# Editing a minibinder against a Cytophagales 3-hydroxyacyl-ACP dehydratase

Target sequence, possibly a single domain of the dehydratase: MLRNDLYTLDTIEDNEGIITAKILLNENHSIFDGHFPEQPVLPGVCTLEILKELIQDSMNRSFVLEEANNIKFLSLVDPRKSPGMTFEFKYEEVEGKLKVSASAKVDDDIVSFKIKGVFA

Starting binder sequence: GLEIKFDMEEAKKEQKKMYKKALEASKKGIPLKDVKVKPYELKIKSKNAAEALMFYGPPSDPDKIPPKIKKFFKKIAKSIVEQ

Here is the predicted structure of the unmutated complex.
């Protein structure tokens, strides 16, 4: 949904079940004109959809987030000044569902997002 | 990790506070990634999650988001939790 619209995938690697994906945000995306004109900020809902799309690409399957015991938004993401994000996730497939643990960093430095949840 | 449970009204209040912090940092030239924020946490059970995700990824002020952008965020939130 957002791939090649809000962001592009730069690299993705699978190192023994730990997937690391580097993406670049489209700082010129029209949502940032309205969210917010004074200071663009990446909406947390966008971060989560990006993660879902990366999981789907890695697994070549479609998923939805069925359940999460927590989703954490830990820092603010400025798509203009810091468009580079690194997603890291691992999963365990149990009865056709994925138990996923994931995080996202801005500039390979600040953790902006974490989740533990179940995709199905 | 920190776990904070919010109802809808408390979540809106916290997001508005974070939005104000983002604006203050921007005026001072402070990078947003360096702004100290109170961690914002959600718990999701399937059917009620889309609306929370649409409005409550920080920072957000639901009263200031243009309608076209709200519609786009609602579509994203539904894509996350609905088949």
């Amino acid at each position: 949904m957002l791939r090649n619209d809000l962001y592009t995938l730069d690299t993705i690697e699978d190192n023994e079940g730990i997937i690391t994906a580097k993406i670049l945000l489209n700082e010129n995306h029209s949502i940032f004109d309205g969210h917010f004109p004074e200071q663009p900020v990446l909406p947390g809902v966008c971060t989560l959809e990006i993660l879902k799309e990366l999981i789907q690409d890695s697994m070549n399957r479609s998923f939805v987030l069925e359940e999460a015991n927590n989703i954490k938004f830990l820092s603010l993401v400025d798509p203009r000044k810091s468009p580079g994000m690194t997603f890291e996730f691992k999963y365990e497939e149990v009865e056709g569902k994925l138990k996923v643990s994931a995080s996202a960093k801005v500039d390979d430095d600040i953790v902006s997002f974490k989740i533990k949840g179940v995709f199905a | 990790g920190l776990e904070i449970k919010f109802d809808m009204e408390e979540a809106k209040k916290e997001q508005k506070k974070m939005y104000k912090k983002a604006l203050e940092a921007s005026k001072k030239g402070i990078p947003l990634k360096d702004v100290k924020v109170k961690p914002y946490e959600l718990k999701i059970k399937s059917k009620n999650a889309a609306e929370a995700l649409m409005f409550y990824g920080p920072p957000s002020d639901p009263d200031k988001i243009p309608p076209k952008i709200k519609k786009f965020f609602k579509k994203i939130a539904k894509s996350i939790v609905e088949q």

The target offers exposed backbone from Ala68 to Leu76, a loop from His35 to Pro43, and a helix bearing nonpolar Val45 and Leu48 beside charged Glu49 and Lys52. The 83-residue binder meets this site mainly through its loops and its first and third helices.

All structures and outcomes here are computed predictions, unverified by experiment. Each trial edits the incumbent, the best design so far.

## Trial 1: p.Tyr19Phe

Binder Tyr19, in helix 1, rests on target Phe36 and hydrogen-bonds to target Glu38. The predicted binding outcome for p.Tyr19Phe, compared with the starting design, is a wash. Phenylalanine keeps the ring contact but loses the hydrogen bond, suggesting that the hydroxyl contributes little. The edit is not kept.

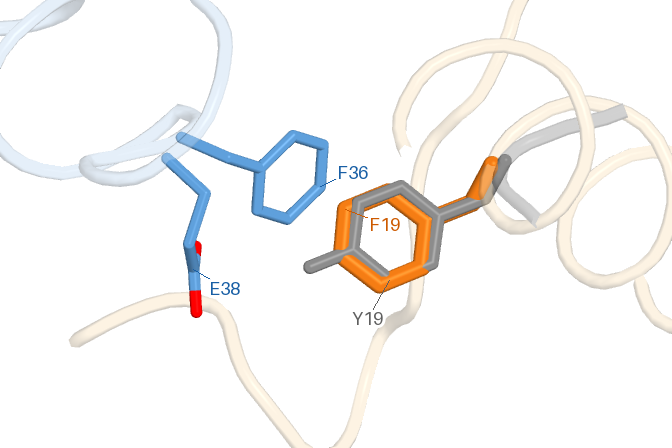
The p.Tyr19Phe edit, with the old side chain gray, the new one orange, and target Phe36 and Glu38 blue. Each close-up shows one of several predicted models, with close polar atoms joined by dashes; a bond that most other predictions lack is treated as absent in the text.

## Trial 2: p.Ile69Tyr

Binder Ile69, in helix 3, lies against target Ile31 and Gly34. The modelled affinity of the p.Ile69Tyr variant comes out even with the incumbent, which stays. Tyrosine retains both contacts and hydrogen-bonds to the backbone of target Ser30, but losses in the binder's loops may offset this.

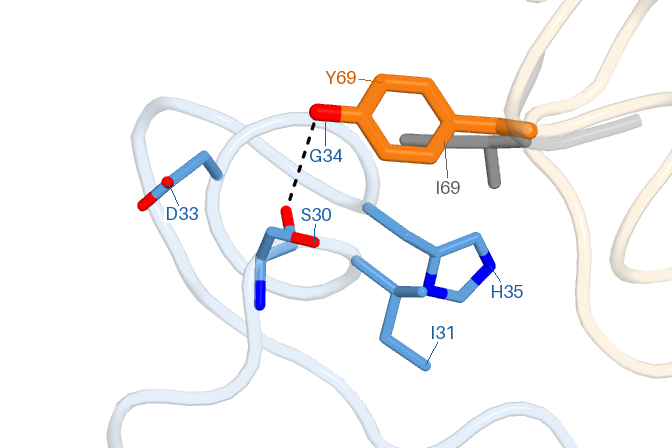
The p.Ile69Tyr edit beside target Ser30, Ile31 and Gly34.

## Trial 3: p.Lys70Glu and p.Ser79Lys

In binder helix 3, Lys70 has no steady target contact, while Ser79 hydrogen-bonds to target Glu49 and Lys52. The prediction for the double variant is this: it binds better, and becomes the incumbent. Lys79 keeps only the backbone bond to target Lys52, while binder Pro58 gains one to target Gly44. These contacts do not clearly explain the gain, and neither edit can be credited alone.

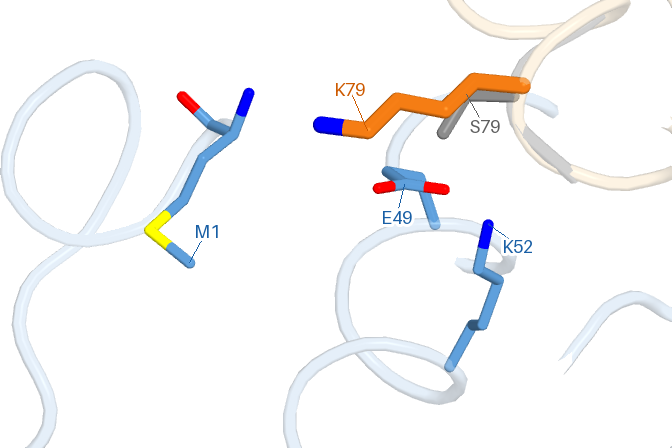
The p.Ser79Lys edit beside target Met1, Glu49 and Lys52.

## Trial 4: p.Val37Ser, p.Asp61Leu and p.Lys79Ala

Binder loop residues Val37 and Asp61 respectively contact target Leu76 and graze target Phe36; binder Lys79 bonds to target Lys52. The computed binding verdict: worsened. Ala79 preserves the backbone bond, but Ser37 only brushes target Leu74, Leu61 finds no partner, and binder Pro58 loses its bond to target Gly44. Lost nonpolar packing at position 37 is one possible cause.

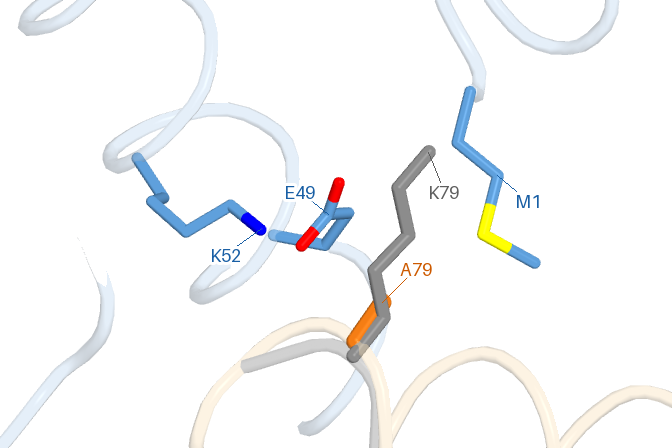
The p.Lys79Ala edit beside target Met1, Glu49 and Lys52.

## Trial 5: p.Ser46Gly, p.Pro59Gly and p.Phe73Tyr

In the binder's loops, Ser46 grazes target Glu66, while Pro59 contacts target Val41 and Leu76 and makes a backbone hydrogen bond to His35. Binder Phe73, in helix 3, meets target Ile31, His35, Pro43 and Val45. The predicted binding outcome is a gain, and all three edits are kept.

Gly46 has no steady contact, Gly59 skims target Val41 and Pro43, and Tyr73 rests on target Pro43. Binder Val37, Tyr56 and Pro58 gain packing against target Leu74, Phe73 and Leu76, respectively, so the edits together may let the loops settle closer.

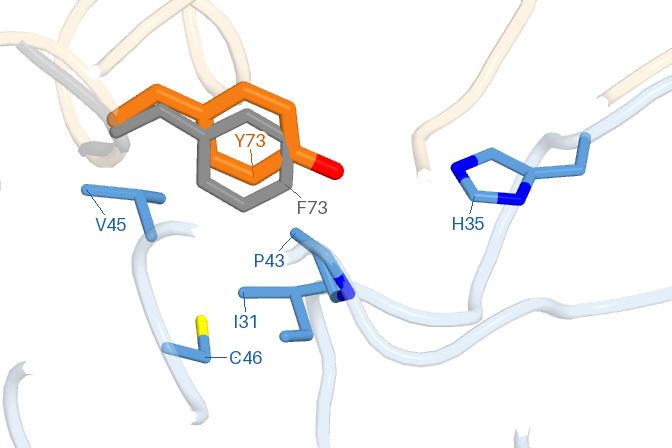
The p.Phe73Tyr edit beside target Ile31, His35, Pro43 and Val45.

## Trial 6: p.Ser26Ala and p.Ile69Lys

Binder Ser26, in helix 1, touches and hydrogen-bonds to target Gln39; binder Ile69 contacts target Ile31. The variant's expected affinity comes out even, and the incumbent stays. Both positions retain their packing. Ala26 loses its hydrogen bond while Lys69 bonds to the target backbone at Ile31 and Asp33, so the effects may cancel or both be small.

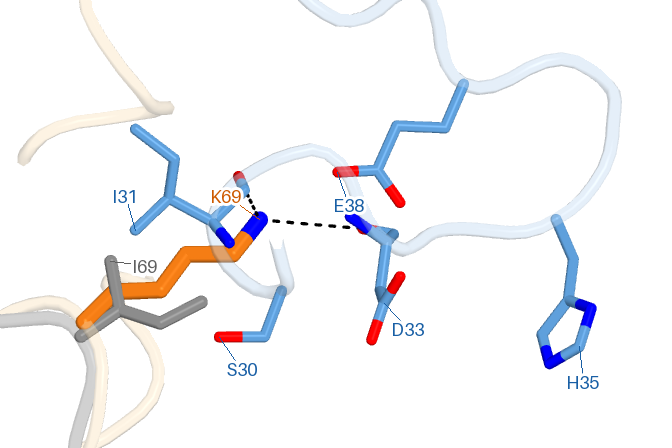
The p.Ile69Lys edit beside target Ile31 and Asp33.

## Trial 7: p.Ile80Gln

Binder Ile80, in helix 3, nestles among target Val45, Leu48, Glu49 and Leu65. For p.Ile80Gln, the prediction is that it binds far worse. Glutamine keeps a backbone bond with target Leu65 and adds a hydrogen bond to the backbone of target Val45, but stops packing against either. Burying an amide in this largely nonpolar pocket probably costs more than the bond repays.

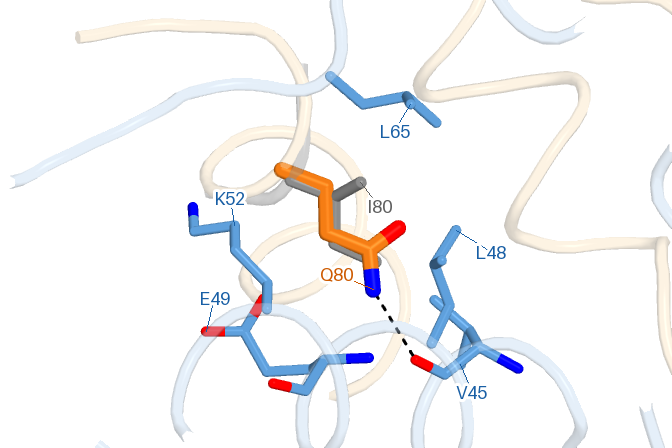
The p.Ile80Gln edit beside target Val45, Leu48, Glu49 and Leu65.

## Trial 8: p.Lys36Pro, p.Val37Phe and p.Pro58Phe

In the binder's loops, Lys36 grazes target Leu74, Val37 contacts target Leu74 and Leu76, and Pro58 contacts target Phe73 and Leu76. The modelled binding verdict: worsened. Pro36 has no steady contact. Phe37 retains only target Leu76 and Phe58 adds target Ser75, but their backbone bonds to target Leu74 and Gly44 disappear. The bulky rings may push the backbones apart, although no edit is isolated.

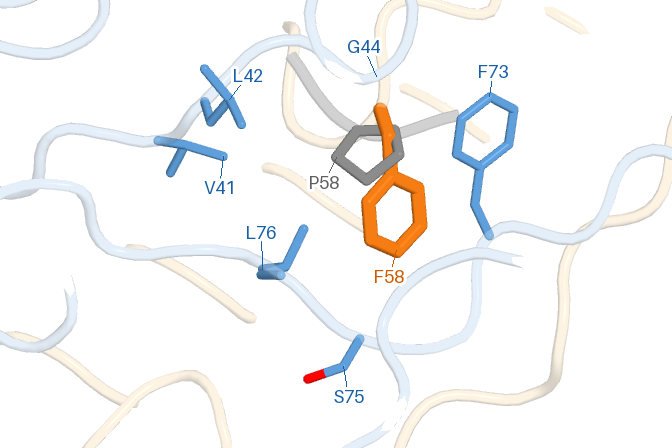
The p.Pro58Phe edit beside target Gly44, Phe73, Ser75 and Leu76.

## Trial 9: p.Lys33Asn and p.Val81Tyr

Binder loop residue Lys33 lies along target Val106 and Ile110 and forms a salt bridge with Asp107. Binder Val81, in helix 3, brushes target Val64 and Leu65. The computed binding outcome is a large loss. Tyr81 remains peripheral, while Asn33 trades target Val106 and Asp107 for a hydrogen bond to target Ser82. Losing lysine's reach and charge is a plausible cause, though tyrosine may contribute.

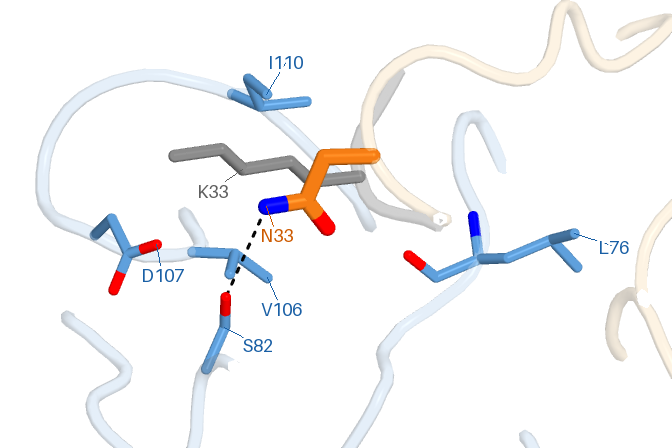
The p.Lys33Asn edit beside target Ser82, Val106, Asp107 and Ile110.

## Trial 10: p.Ile76Thr

Binder Ile76, in helix 3, touches target Leu2, Val45 and Glu49. The predicted affinity of the p.Ile76Thr variant comes out ahead, making it the incumbent. Threonine releases target Leu2 but keeps the other contacts. A smaller, still branched side chain with a hydroxyl may better suit this boundary between nonpolar and charged surface.

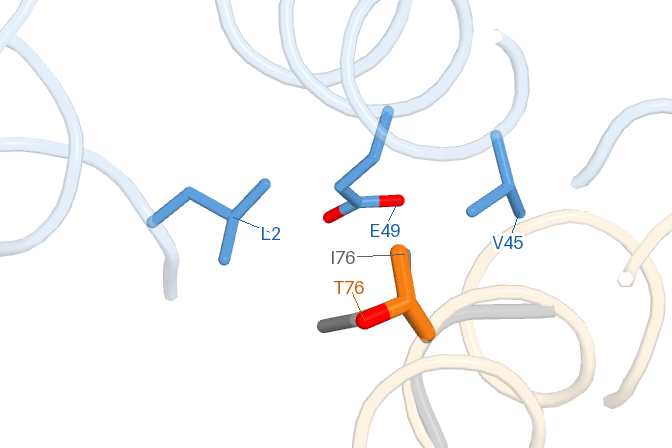
The p.Ile76Thr edit beside target Leu2, Val45 and Glu49.

## Trial 11: p.Gly59Gln

Binder Gly59 lightly touches target Val41 and Pro43. With p.Gly59Gln, the design is expected to bind far worse. Glutamine merely brushes target His35 and Phe36, and binder Phe72 shifts from target His29 to Cys46. The loop may need glycine's small size or backbone freedom.

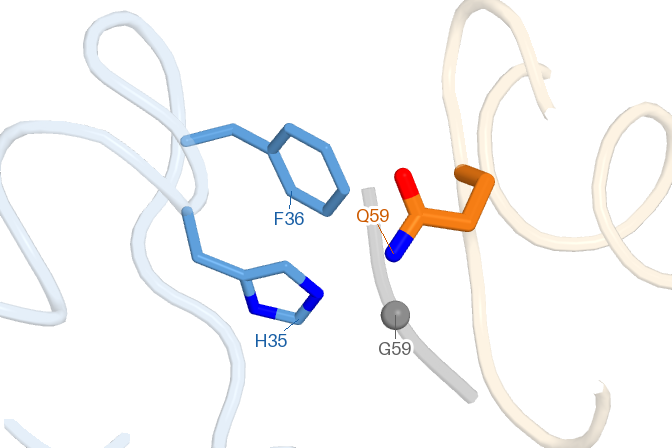
The p.Gly59Gln edit beside target His35 and Phe36, with the old binder laid onto the new pose.

## Trial 12: p.Tyr19Thr

Binder Tyr19 now rests on target Val41. The predicted binding verdict for p.Tyr19Thr: worsened. Threonine makes no lasting contact. Since phenylalanine is tolerated in trial 1, the reach of an aromatic ring probably matters more than a hydroxyl.

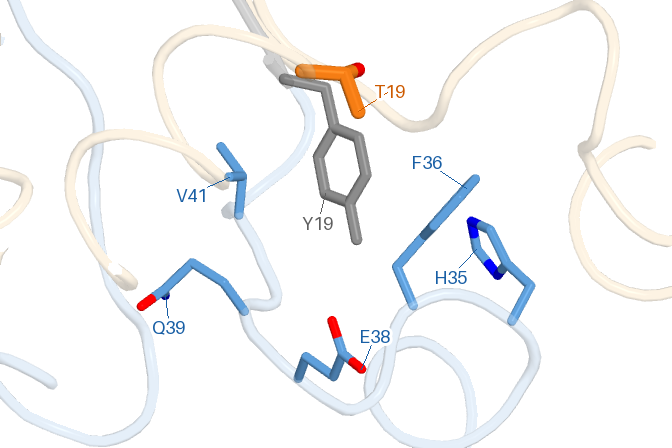
The p.Tyr19Thr edit beside target Phe36, Glu38 and Val41.

## Trial 13: p.Gly59Pro

This edit restores the original proline where binder Gly59 skims target Val41 and Pro43. The modelled binding outcome, relative to the incumbent, is a large loss. Proline regains its backbone bond to target His35 and contacts target Phe36 and Leu76, but binder Val35 leaves target Leu76 and binder Val37 loses its backbone bond to target Leu74. This supports a role for glycine in trial 5, perhaps in letting the neighbouring loop seat.

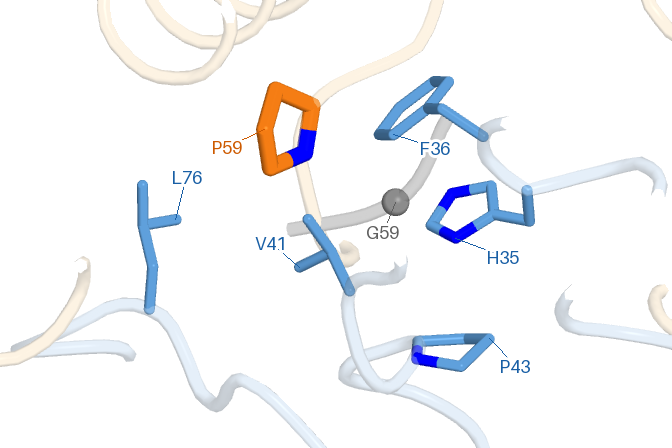
The p.Gly59Pro edit beside target His35, Phe36 and Leu76.

## Trial 14: p.Leu53Glu, p.Tyr73Ile and p.Glu82Lys

Binder Leu53, in helix 2, contacts target Leu48. In binder helix 3, Tyr73 covers target Pro43 and Val45, and Glu82 grazes target Val64. The variant's computed affinity comes out far behind. Ile73 and Lys82 keep the same partners, but Glu53 loses contact, and the binder's loop shifts its backbone pairing. A carboxylate probably suits target Leu48 poorly, though the edits cannot be separated.

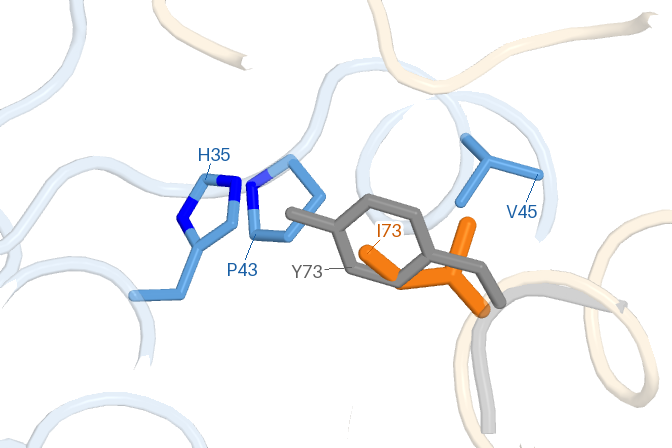
The p.Tyr73Ile edit beside target His35, Pro43 and Val45.

## Trial 15: p.Tyr19Gln and p.Glu41Leu

Binder Tyr19 contacts target Val41, and binder loop residue Glu41 forms a salt bridge with target Lys72. The pair of edits is predicted to weaken binding. Gln19 only skims target Gln39 and Val41, while Leu41 moves to target Asn70. Losing the ring could explain the result, as in trial 12, but leucine's share is unknown.

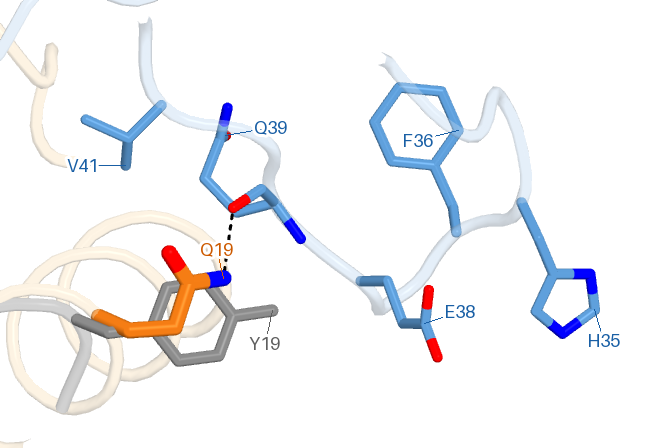
The p.Tyr19Gln edit beside target Gln39 and Val41.

## Trial 16: p.Gln83Phe

The binder's terminal Gln83 leans on target Val64. The computed binding verdict for p.Gln83Phe: greatly worsened. Phenylalanine spreads across target Ser62, Phe63 and Val64, yet binder Val37 loses its backbone bond to target Leu74, and binder Pro39 and Tyr56 lose packing. The new contacts may come at the cost of fit elsewhere.

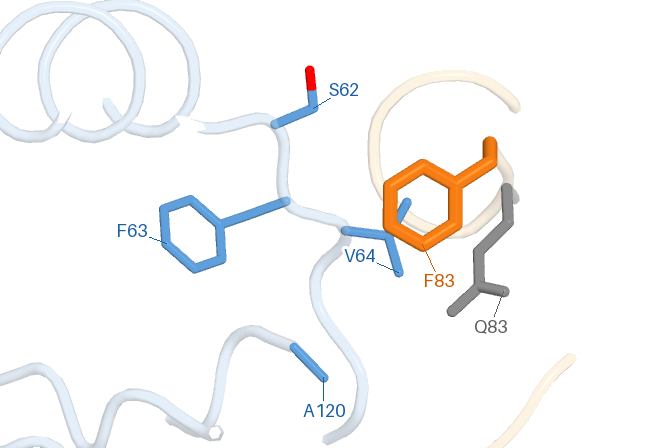
The p.Gln83Phe edit beside target Ser62, Phe63 and Val64.

## Trial 17: p.Glu41Pro

Binder Glu41 lies against target Lys72, pairing with its charge. The predicted binding outcome for p.Glu41Pro is a gain, and the edit is kept. Proline has no steady target contact, and binder Pro39 loses some packing. However, binder Val35 gains a backbone bond with target Leu76, and binder Val37 adds target Phe73 and Ser75. Proline's restricted backbone may favor a loop shape worth more than the salt bridge.

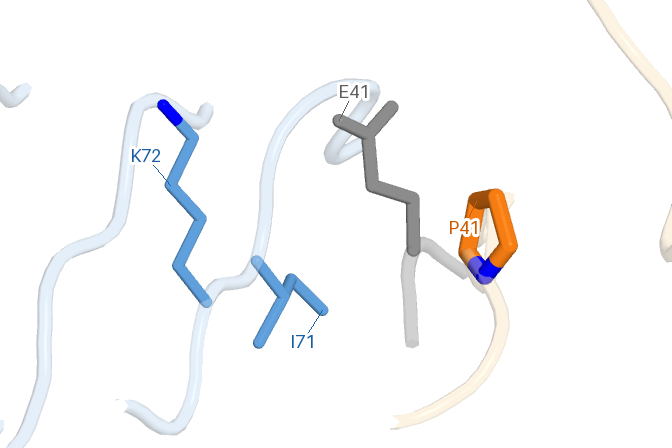
The p.Glu41Pro edit beside target Ile71 and Lys72.

## What the target wants from a binder

The best design carries p.Glu41Pro, p.Ser46Gly, p.Pro59Gly, p.Lys70Glu, p.Phe73Tyr, p.Ile76Thr and p.Ser79Lys. It is predicted to bind far better than the start, with a confidently modelled interface.

Final binder sequence: GLEIKFDMEEAKKEQKKMYKKALEASKKGIPLKDVKVKPYPLKIKGKNAAEALMFYGPGSDPDKIPPKIEKFYKKTAKKIVEQ

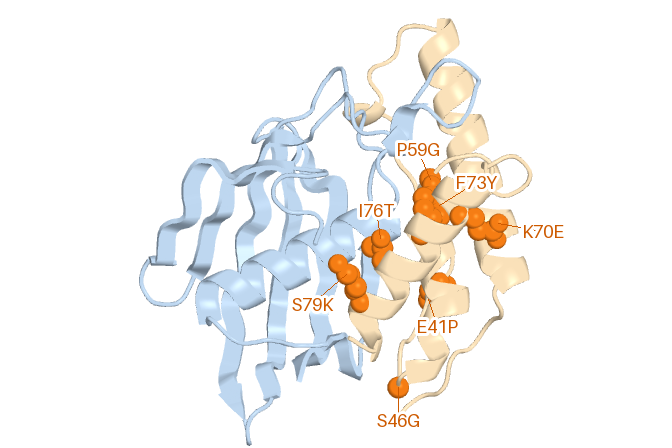
The final complex, with the target pale blue, the binder pale orange, and side chains that differ from the start as orange spheres.

The predictions favor a binder loop that pairs its backbone with target Leu74 and Leu76, using compact nonpolar Val37 and Val35. Nearby, binder Tyr56 and Pro58 cover target Phe73. Proline at binder position 41 and glycine at 59 appear to help through loop shape, with little contact of their own.

Along the binder's helices, the predictions favor nonpolar Ile80 against target Val45, Leu48 and Leu65, small polar Thr76 beside target Glu49, and an aromatic ring at position 19. Combined edits suggest, less firmly, keeping binder Lys33 for target Asp107 and binder Leu53 for target Leu48. Binder position 69 appears tolerant.

They disfavor glutamine at binder position 80, glutamine or proline at 59, phenylalanine at 83, and possibly bulky rings at 37 and 58. Added local contacts seem to be a poor trade when the backbone pairing at target Leu74 is lost.